Mutating a nanobody against a Pseudomonas phage tail protein

A glutamate in a loop just past a helix marked one side of the site on the target, a phage tail protein from Pseudomonas. The starting nanobody gathered its third binding loop, CDR3, around this acidic side chain.

Target sequence: MDVKALRVAAITLREKLEIYKRCDPDASILFLQLEGLLSRAEQGQITEMVEPRDIPGYKLFTETRLQSYKDLEAAYTDFYMELIEGRETEAYKMLAAKMAKG

Starting nanobody: QVQLQESGGGLVQPGGSLRLSCAASGFEIEYYALYWVRQAPEKGLEWVSVIFIPLGIIYYADSVKGRFTVSRDNAKNTLYLQMNSLKPEDAAQYYCAKNEYISSGRYRSVRGQGTQVTVSS

Modelled complex:
């Protein structure tokens, strides 16, 4: 687990959630779902991969207008990817190599 | 136990269409990145497309963009590859694949047996 990268991703996501929860009740729901996980990540307490099914909020994005907030979506995706150690997947490495050639 | 089973390959003429299926078991596809690769006899593995988590964003290789479409049916736990406007250079064994977590900092690829696509006039 890259605890420092996870902490940065958690801080960034919390910042976006604090903004969007003021104007979108679905963002408030997402914040409540993630608050414990965000706090643990910010405190360096998450040291092992978190199973995807244990990470809340993805259905809320796909079933609401939250996916239209691209900065929030990117912050959530970055946090999610750090939680699963997603930068170590072949799928991520293939995409990263393609983007570097572009 | 994670298992993937590809099907739907066959023989088509240039310009034809096929729909490949990837039936998954041992995991729920909605939570994991899945990808299509292909291998022709004279070539190594070529990346075709990937559907990323968490939000299902799909990327395609330039060689297939506009002709191939990935979709999934979470209720059937099945990934699909719709292939249109097929060309002879698309002929290959097609595999779907998933990344499997082994330990901290380490993933491996799991794929099925593949399904053969042949394009000839």
């Amino acid at each position: 687990m890259d605890v420092k990268a996870l902490r940065v991703a958690a801080i960034t996501l919390r910042e976006k959630l604090e903004i969007y929860k003021r104007c979108d009740p679905d963002a408030s729901i997402l914040f409540l779902q993630l608050e414990g996980l965000l706090s643990r990540a910010e405190q360096g307490q998450i040291t092992e991969m978190v199973e995807p099914r244990d990470i809340p909020g993805y259905k809320l994005f796909t079933e609401t207008r939250l996916q239209s907030y691209k900065d929030l979506e990117a912050a959530y995706t970055d946090f999610y990817m750090e939680l699963i150690e997603g930068r170590e997947t072949e799928a991520y490495k293939m995409l990263a190599a393609k983007m570097a050639k572009g | 136990q994670v298992q993937l089973q590809e099907s739907g390959g066959g023989l088509v003429q240039p310009g034809g269409s096929l729909r490949l299926s990837c039936a998954a078991s041992g995991f729920e596809i909605e939570y994991y990145a899945l990808y299509w690769v292909r291998q022709a006899p004279e070539k190594g593995l070529e990346w075709v497309s990937v559907i990323f988590i968490p939000l299902g964003i799909i990327y395609y290789a330039d060689s297939v963009k506009g002709r191939f479409t990935v979709s999934r049916d979470n209720a059937k736990n099945t990934l699909y590859l719709q292939m249109n406007s097929l060309k002879p250079e698309d002929a290959a064994q097609y595999y779907c694949a998933k990344n499997e977590y082994i330990s901290s900092g380490r993933y491996r690829s799991v794929r099925g047996q593949g399904t053969q696509v042949t394009v000839s006039s």

That glutamate was the target's Glu85, with each chain numbered sequentially rather than by an antibody scheme. The binder's CDR1 lay against target Pro52 and Tyr58, while CDR2 met a helical surface that included target Tyr76, Tyr80 and Leu95. Every structure and every judgment of binding here came from computation, not experiment. Each trial mutated the incumbent, the best binder so far, and was compared with it.

Trial 1. Mutating isoleucine 53 to proline in CDR2 left the modelled interaction about as strong as before. Both side chains rested against target Tyr80. The backbone of binder Tyr31 gained a hydrogen bond to that tyrosine, and binder Pro54 reached target Tyr58, but these additions brought no clear benefit and isoleucine stayed.

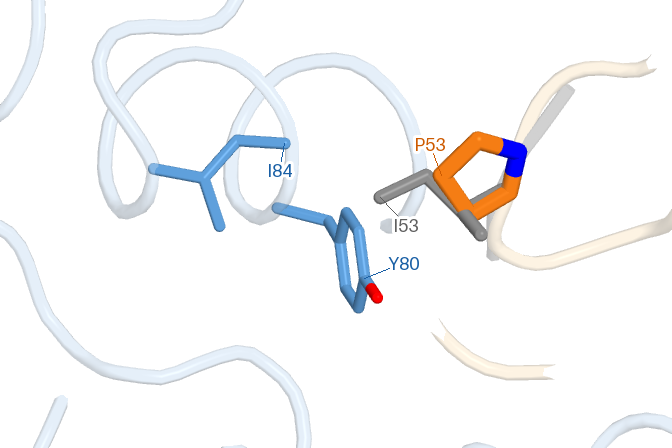
Isoleucine 53 to proline near target Tyr80 and Ile84, with the old side chain gray, the new one orange and target residues blue. Each close-up shows one of several predicted models, with close polar atoms joined by dashes; some don't hold up in repeat predictions, and the text doesn't count them.

Trial 2. Tyrosine 32 to phenylalanine, in CDR1, was computed to be unfavorable. The ring still lay against target Pro52, but without a hydroxyl it could not hydrogen-bond to target Glu51. Losing that bond was the likely cost.

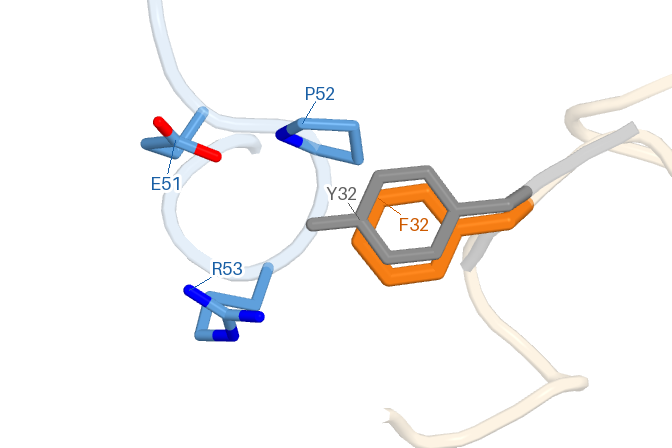
Tyrosine 32 to phenylalanine beside target Glu51, Pro52 and Arg53.

Trial 3. Changing tyrosine 107 to threonine in CDR3 made the modelled interaction far weaker. The tyrosine had hydrogen-bonded to the backbone of target Ile84 and lain across target Glu85, Glu88 and Thr89. The variant could not be placed reliably. Threonine kept a hydroxyl, but was probably too short to do either job.

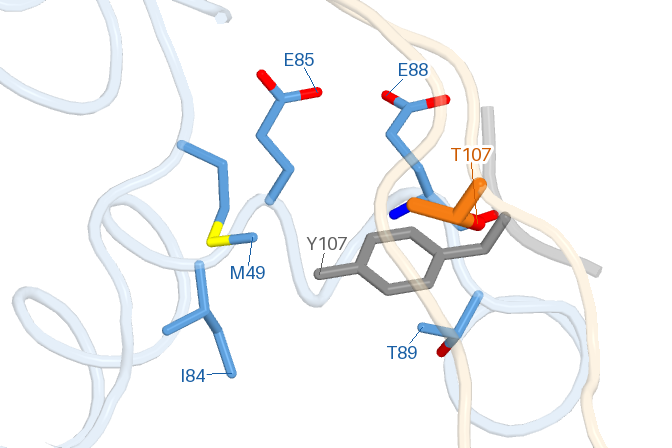
Tyrosine 107 to threonine with target Ile84, Glu85, Glu88 and Thr89.

Trial 4. Tyrosine 101 to isoleucine, also in CDR3, was greatly inferior by the score. The tyrosine had pressed against target Met49 and Glu85 and hydrogen-bonded to the latter. No trustworthy arrangement emerged for the variant, whose purely hydrocarbon side chain presumably offered the carboxylate little.

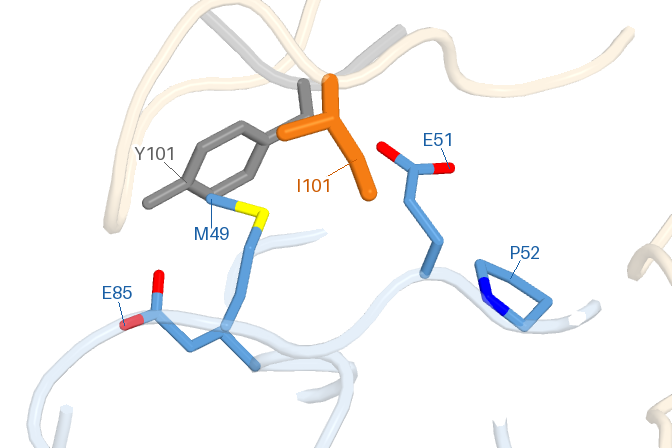
Tyrosine 101 to isoleucine near target Met49 and Glu85.

Trial 5. The CDR3 mutation asparagine 99 to arginine was computed to be highly unfavorable. Asparagine had fitted against target Thr89 and Glu90, with a hydrogen bond to the Glu90 backbone. With arginine, the binder's placement became uncertain. A positive charge might seem suited to nearby glutamates, but the long side chain may have lacked room.

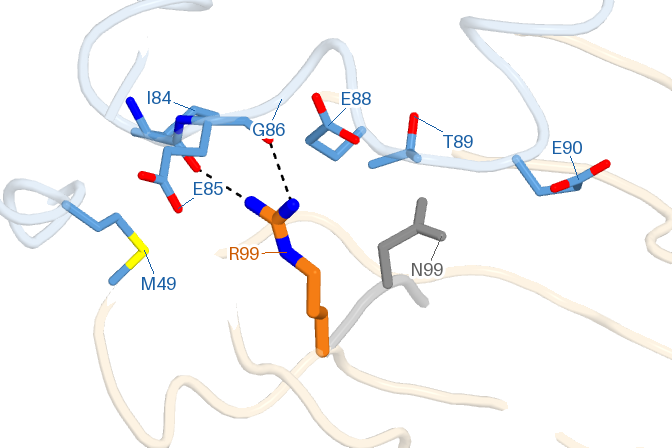
Asparagine 99 to arginine with target Glu85, Glu88, Thr89 and Glu90.

Trial 6. Alanine 33 to serine, phenylalanine 52 to isoleucine, isoleucine 53 to proline and serine 109 to leucine together weakened the modelled interaction. Binder Phe52 had leaned on target Tyr92 and Leu95, whereas its replacement only grazed target Met81 and Leu95. Position 33 lost a faint contact with target Ala91, and the new leucine settled against target Glu90. Proline alone had been neutral, so the cost probably involved the other mutations, though none was isolated.

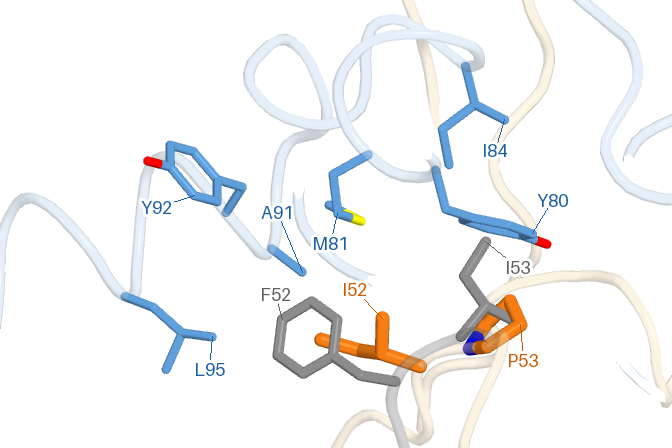
Phenylalanine 52 to isoleucine and isoleucine 53 to proline among target Tyr80, Met81, Tyr92 and Leu95.

Trial 7. By the score, tyrosine 107 to glycine was far inferior. Glycine removed both the ring that had covered the target's Glu85 to Thr89 stretch and the hydroxyl that had reached the target's Ile84 backbone. As with threonine, no dependable complex resulted, suggesting that this tyrosine anchored CDR3.

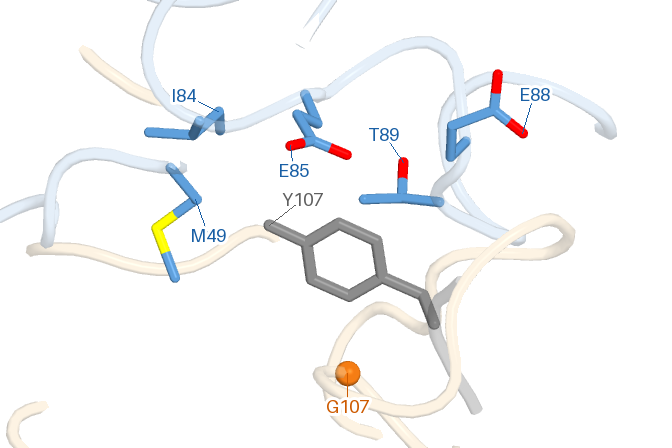
Tyrosine 107 to glycine, laid onto the earlier design's pose, near target Ile84, Glu85, Glu88 and Thr89.

Trial 8. With alanine 33 to leucine, phenylalanine 52 to leucine, asparagine 99 to aspartate and serine 104 to arginine, the modelled interaction got stronger, and this design became the incumbent. Binder Leu33 reached target Met81 and Thr89. Binder Asp99 kept asparagine's contacts and added a hydrogen bond to the backbone of target Ala91, plausibly because a carboxylate suits the free amide groups at the start of a helix. Position 104 switched its hydrogen bond from the backbone of target Met1 to that of Thr47, while binder Leu52 held no lasting contact. The gain could be credited only to the set.

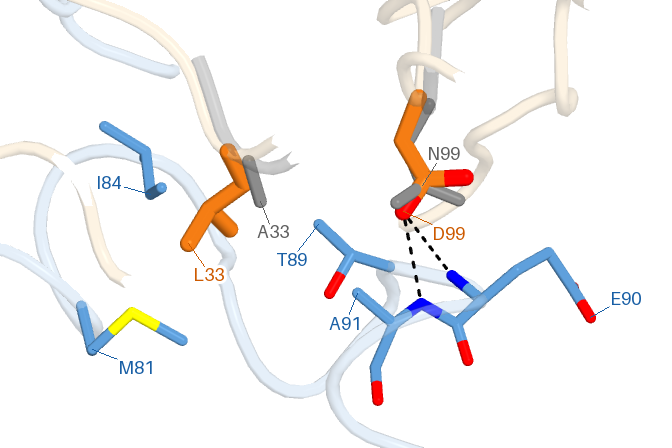
Asparagine 99 to aspartate and alanine 33 to leucine with target Met81, Thr89, Glu90 and Ala91.

Trial 9. Tyrosine 101 to lysine was computed to be strongly unfavorable. Lysine still touched target Met49 and formed a salt bridge with target Glu85, but no longer packed against it. Binder Tyr32 also lost its bond to target Glu51, and binder Leu33 came away from target Met81. Pairing charges apparently could not replace the fit of the ring.

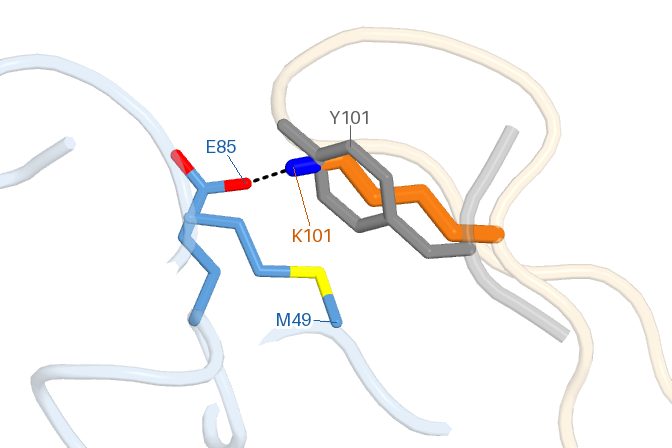
Tyrosine 101 to lysine beside target Met49 and Glu85.

Trial 10. Isoleucine 53 to proline, now made in the altered incumbent, was superior by the score and was carried forward. Here isoleucine had no stable contact, whereas proline nestled against target Tyr80 and Met81. Binder Leu55 also met target Gln67, and binder Ile57 met target Thr77, although some packing against target Arg53 and Glu85 was lost. Proline's constrained backbone may have seated CDR2 better among its changed neighbors, which would explain the difference from trial 1.

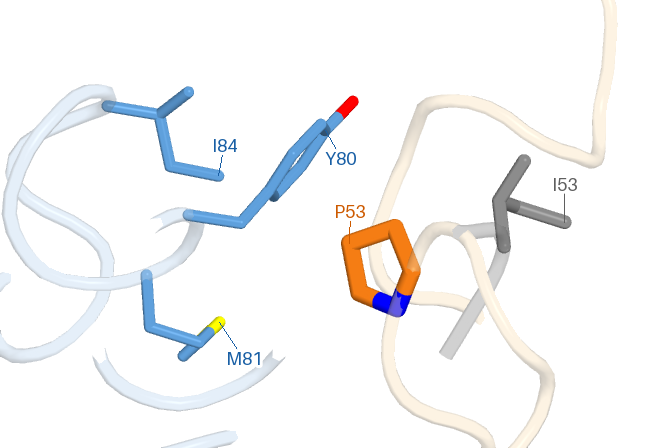
Isoleucine 53 to proline with target Tyr80, Met81 and Ile84.

Trial 11. Mutation of tyrosine 59 to valine in CDR2 gave a weaker modelled interaction. Tyrosine had spanned target Leu95 and Met99, while valine reached only Leu95. The shorter side chain probably buried less of this hydrophobic patch.

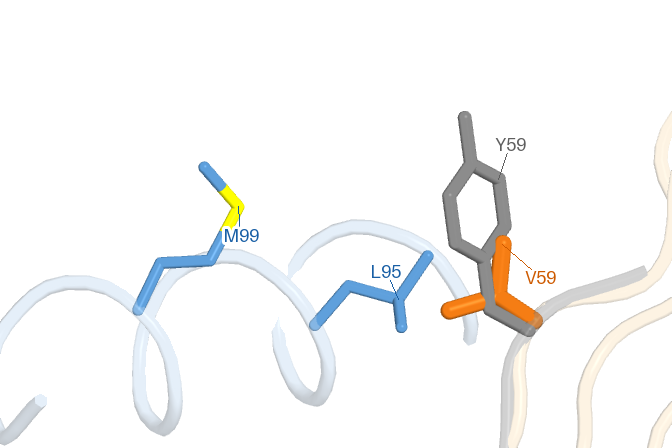
Tyrosine 59 to valine near target Leu95 and Met99.

Trial 12. Isoleucine 58 to threonine was computed to be roughly neutral, and the incumbent stood. Neither side chain engaged the target persistently, so this CDR2 position seemed to lie outside the interface.

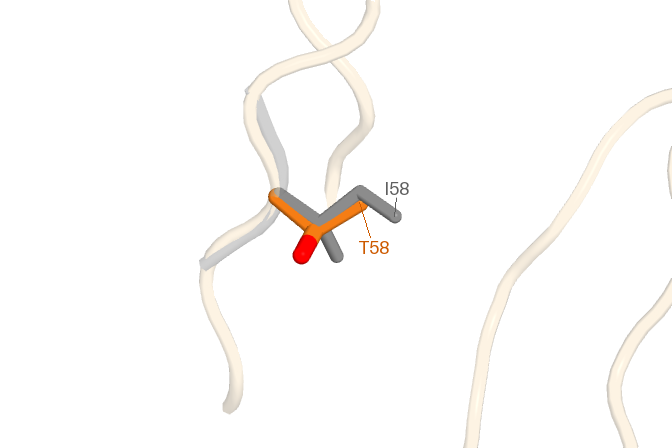
Isoleucine 58 to threonine, with no target residue close enough to draw.

Trial 13. Leucine 52 to histidine was much inferior by the score. Leucine by now rested on target Thr77, and histidine met target Met81 instead. Binder Pro53 lost its own contact with that methionine, and binder Leu55 let go of target Gln67. The polar ring may have displaced CDR2, at a cost that regained packing against target Arg53 and Glu85 did not cover.

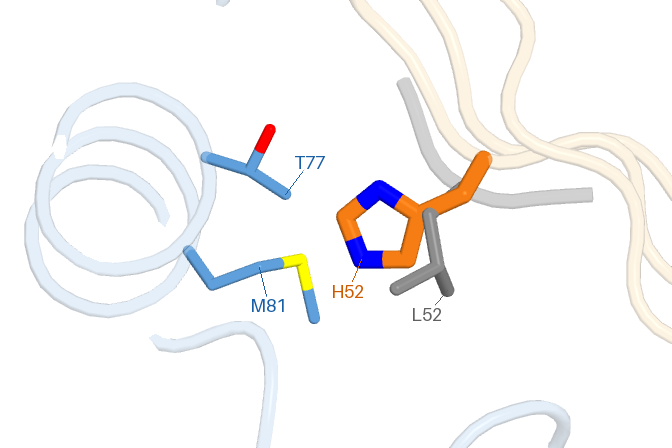
Leucine 52 to histidine beside target Thr77 and Met81.

Trial 14. Changing leucine 33 to serine was computed to be unfavorable. In the incumbent, this CDR1 leucine sat against target Met81 and Ala91. Serine merely brushed those residues and target Thr89, suggesting that a small polar group left a hydrophobic space underfilled.

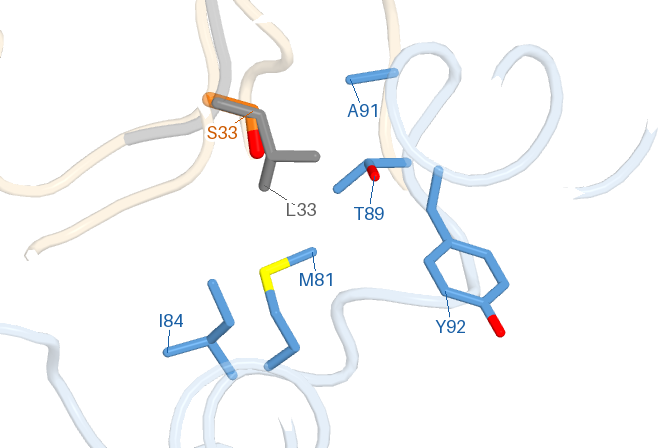
Leucine 33 to serine among target Met81, Thr89 and Ala91.

Trial 15. Tyrosine 32 to asparagine, proline 53 to glutamate, aspartate 99 to histidine and tyrosine 107 to phenylalanine made the modelled interaction much weaker. The complex was too uncertain for new contacts to be read. The set removed the rings facing target Pro52 and Tyr80, the carboxylate at the target's Glu90 and Ala91 backbone, and the hydroxyl bonded to target Ile84. Their separate effects could not be told apart.

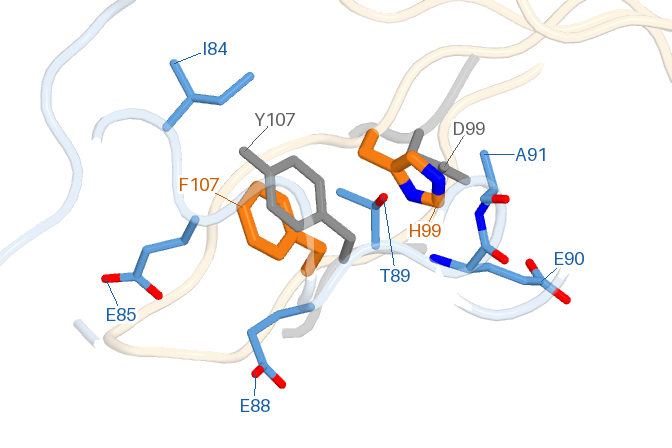
Tyrosine 107 to phenylalanine and aspartate 99 to histidine with target Ile84, Glu85, Glu90 and Ala91.

Trial 16. Combining leucine 33 to serine, proline 53 to leucine, arginine 104 to serine and tyrosine 107 to arginine was computed to be very unfavorable. Binder Arg107 bonded to the backbone of target Ile84 and Glu85 and made a salt bridge with the latter. Position 104 traded a salt bridge with target Glu48 for hydrogen bonds to target Met1 and Glu85. However, binder Ser33 only skimmed target Ala91, and binder Leu53 scarcely met target Tyr80 and Met81. Lost hydrophobic packing may have outweighed the new polar contacts.

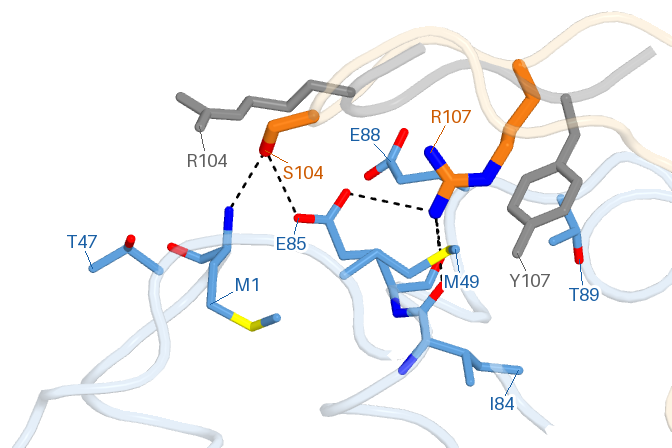
Tyrosine 107 to arginine and arginine 104 to serine near target Met1, Ile84, Glu85 and Glu88.

Trial 17. Leucine 33 to isoleucine, leucine 52 to phenylalanine, proline 53 to isoleucine and aspartate 99 to asparagine gave a design far inferior by the score. Binder Ile33 and Asn99 both lacked their predecessors' contacts with target Ala91, and binder Leu55 left target Tyr58 and Tyr76. Yet binder Phe52 spread over target Met81, Ala91, Tyr92 and Leu95, and binder Ile53 touched target Pro52, Tyr80 and Ile84. These mixed changes did not explain so large a drop.

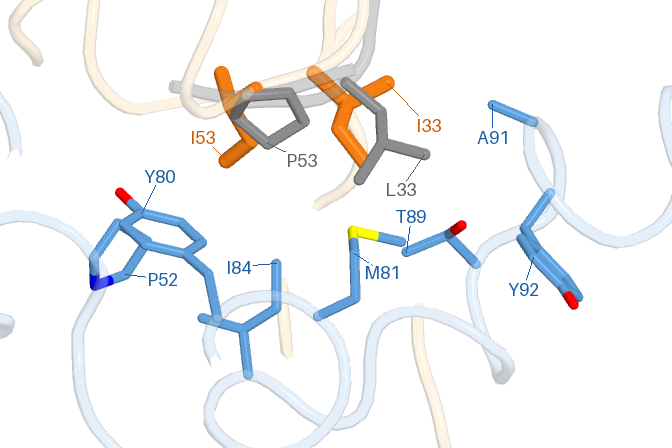
Proline 53 to isoleucine and leucine 33 to isoleucine with target Tyr80, Met81, Ile84 and Ala91.

Trial 18. Tyrosine 32 to phenylalanine, repeated in the current incumbent, strengthened the modelled interaction and was kept. Either ring lay against target Pro52. Unlike in trial 2, the tyrosine no longer had a hydrogen bond to target Glu51 to lose. Shedding an unpaired hydroxyl may have made the ring easier to bury, but the contacts showed no gain, and binder Leu55 even lost its packing against target Gln67.

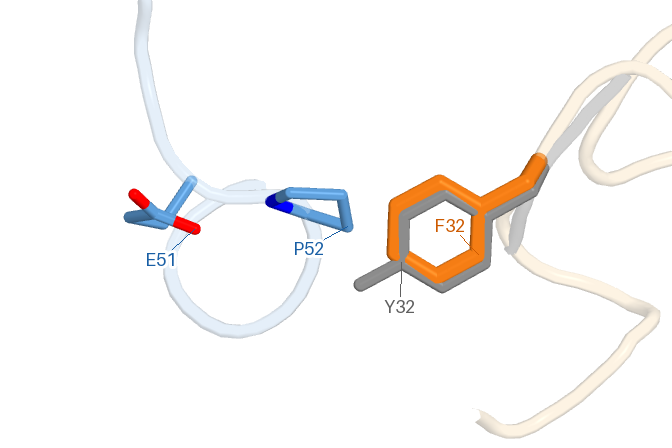
Tyrosine 32 to phenylalanine beside target Glu51 and Pro52.

The best design overall came from trial 18: QVQLQESGGGLVQPGGSLRLSCAASGFEIEYFLLYWVRQAPEKGLEWVSVILPPLGIIYYADSVKGRFTVSRDNAKNTLYLQMNSLKPEDAAQYYCAKDEYISRGRYRSVRGQGTQVTVSS

It differed from the start by Phe32, Leu33, Leu52, Pro53, Asp99 and Arg104. It was far superior to the starting nanobody by the score, and its interface was predicted with confidence.

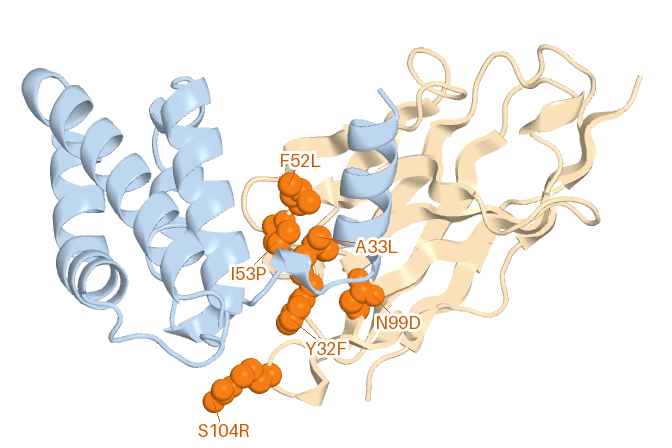
The whole final complex, with the target pale blue, the binder pale orange and side chains that differ from the start as orange spheres.

Around the target's Glu85, the predictions favored tyrosines at binder positions 101 and 107, each combining broad packing with a hydrogen bond. At position 99 they favored designs with a short hydrogen-bond acceptor, finally aspartate, facing the backbone of target Glu90 and Ala91. Along the helices they favored well-fitted hydrophobic groups: binder Leu33 and Pro53 around target Met81, binder Leu52 at target Thr77, and binder Tyr59 at target Leu95. Position 32 suited an aromatic ring against target Pro52, with a hydroxyl apparently useful only when it had a partner. Binder Tyr31, Trp47, Pro54 and Leu55 also made broad contacts, but were never varied.

The predictions argued against shrinking the side chains at 33, 59 and 107, putting histidine at 52 or arginine at 99, and trading a CDR3 anchor tyrosine for a positive charge simply because the target surface was acidic.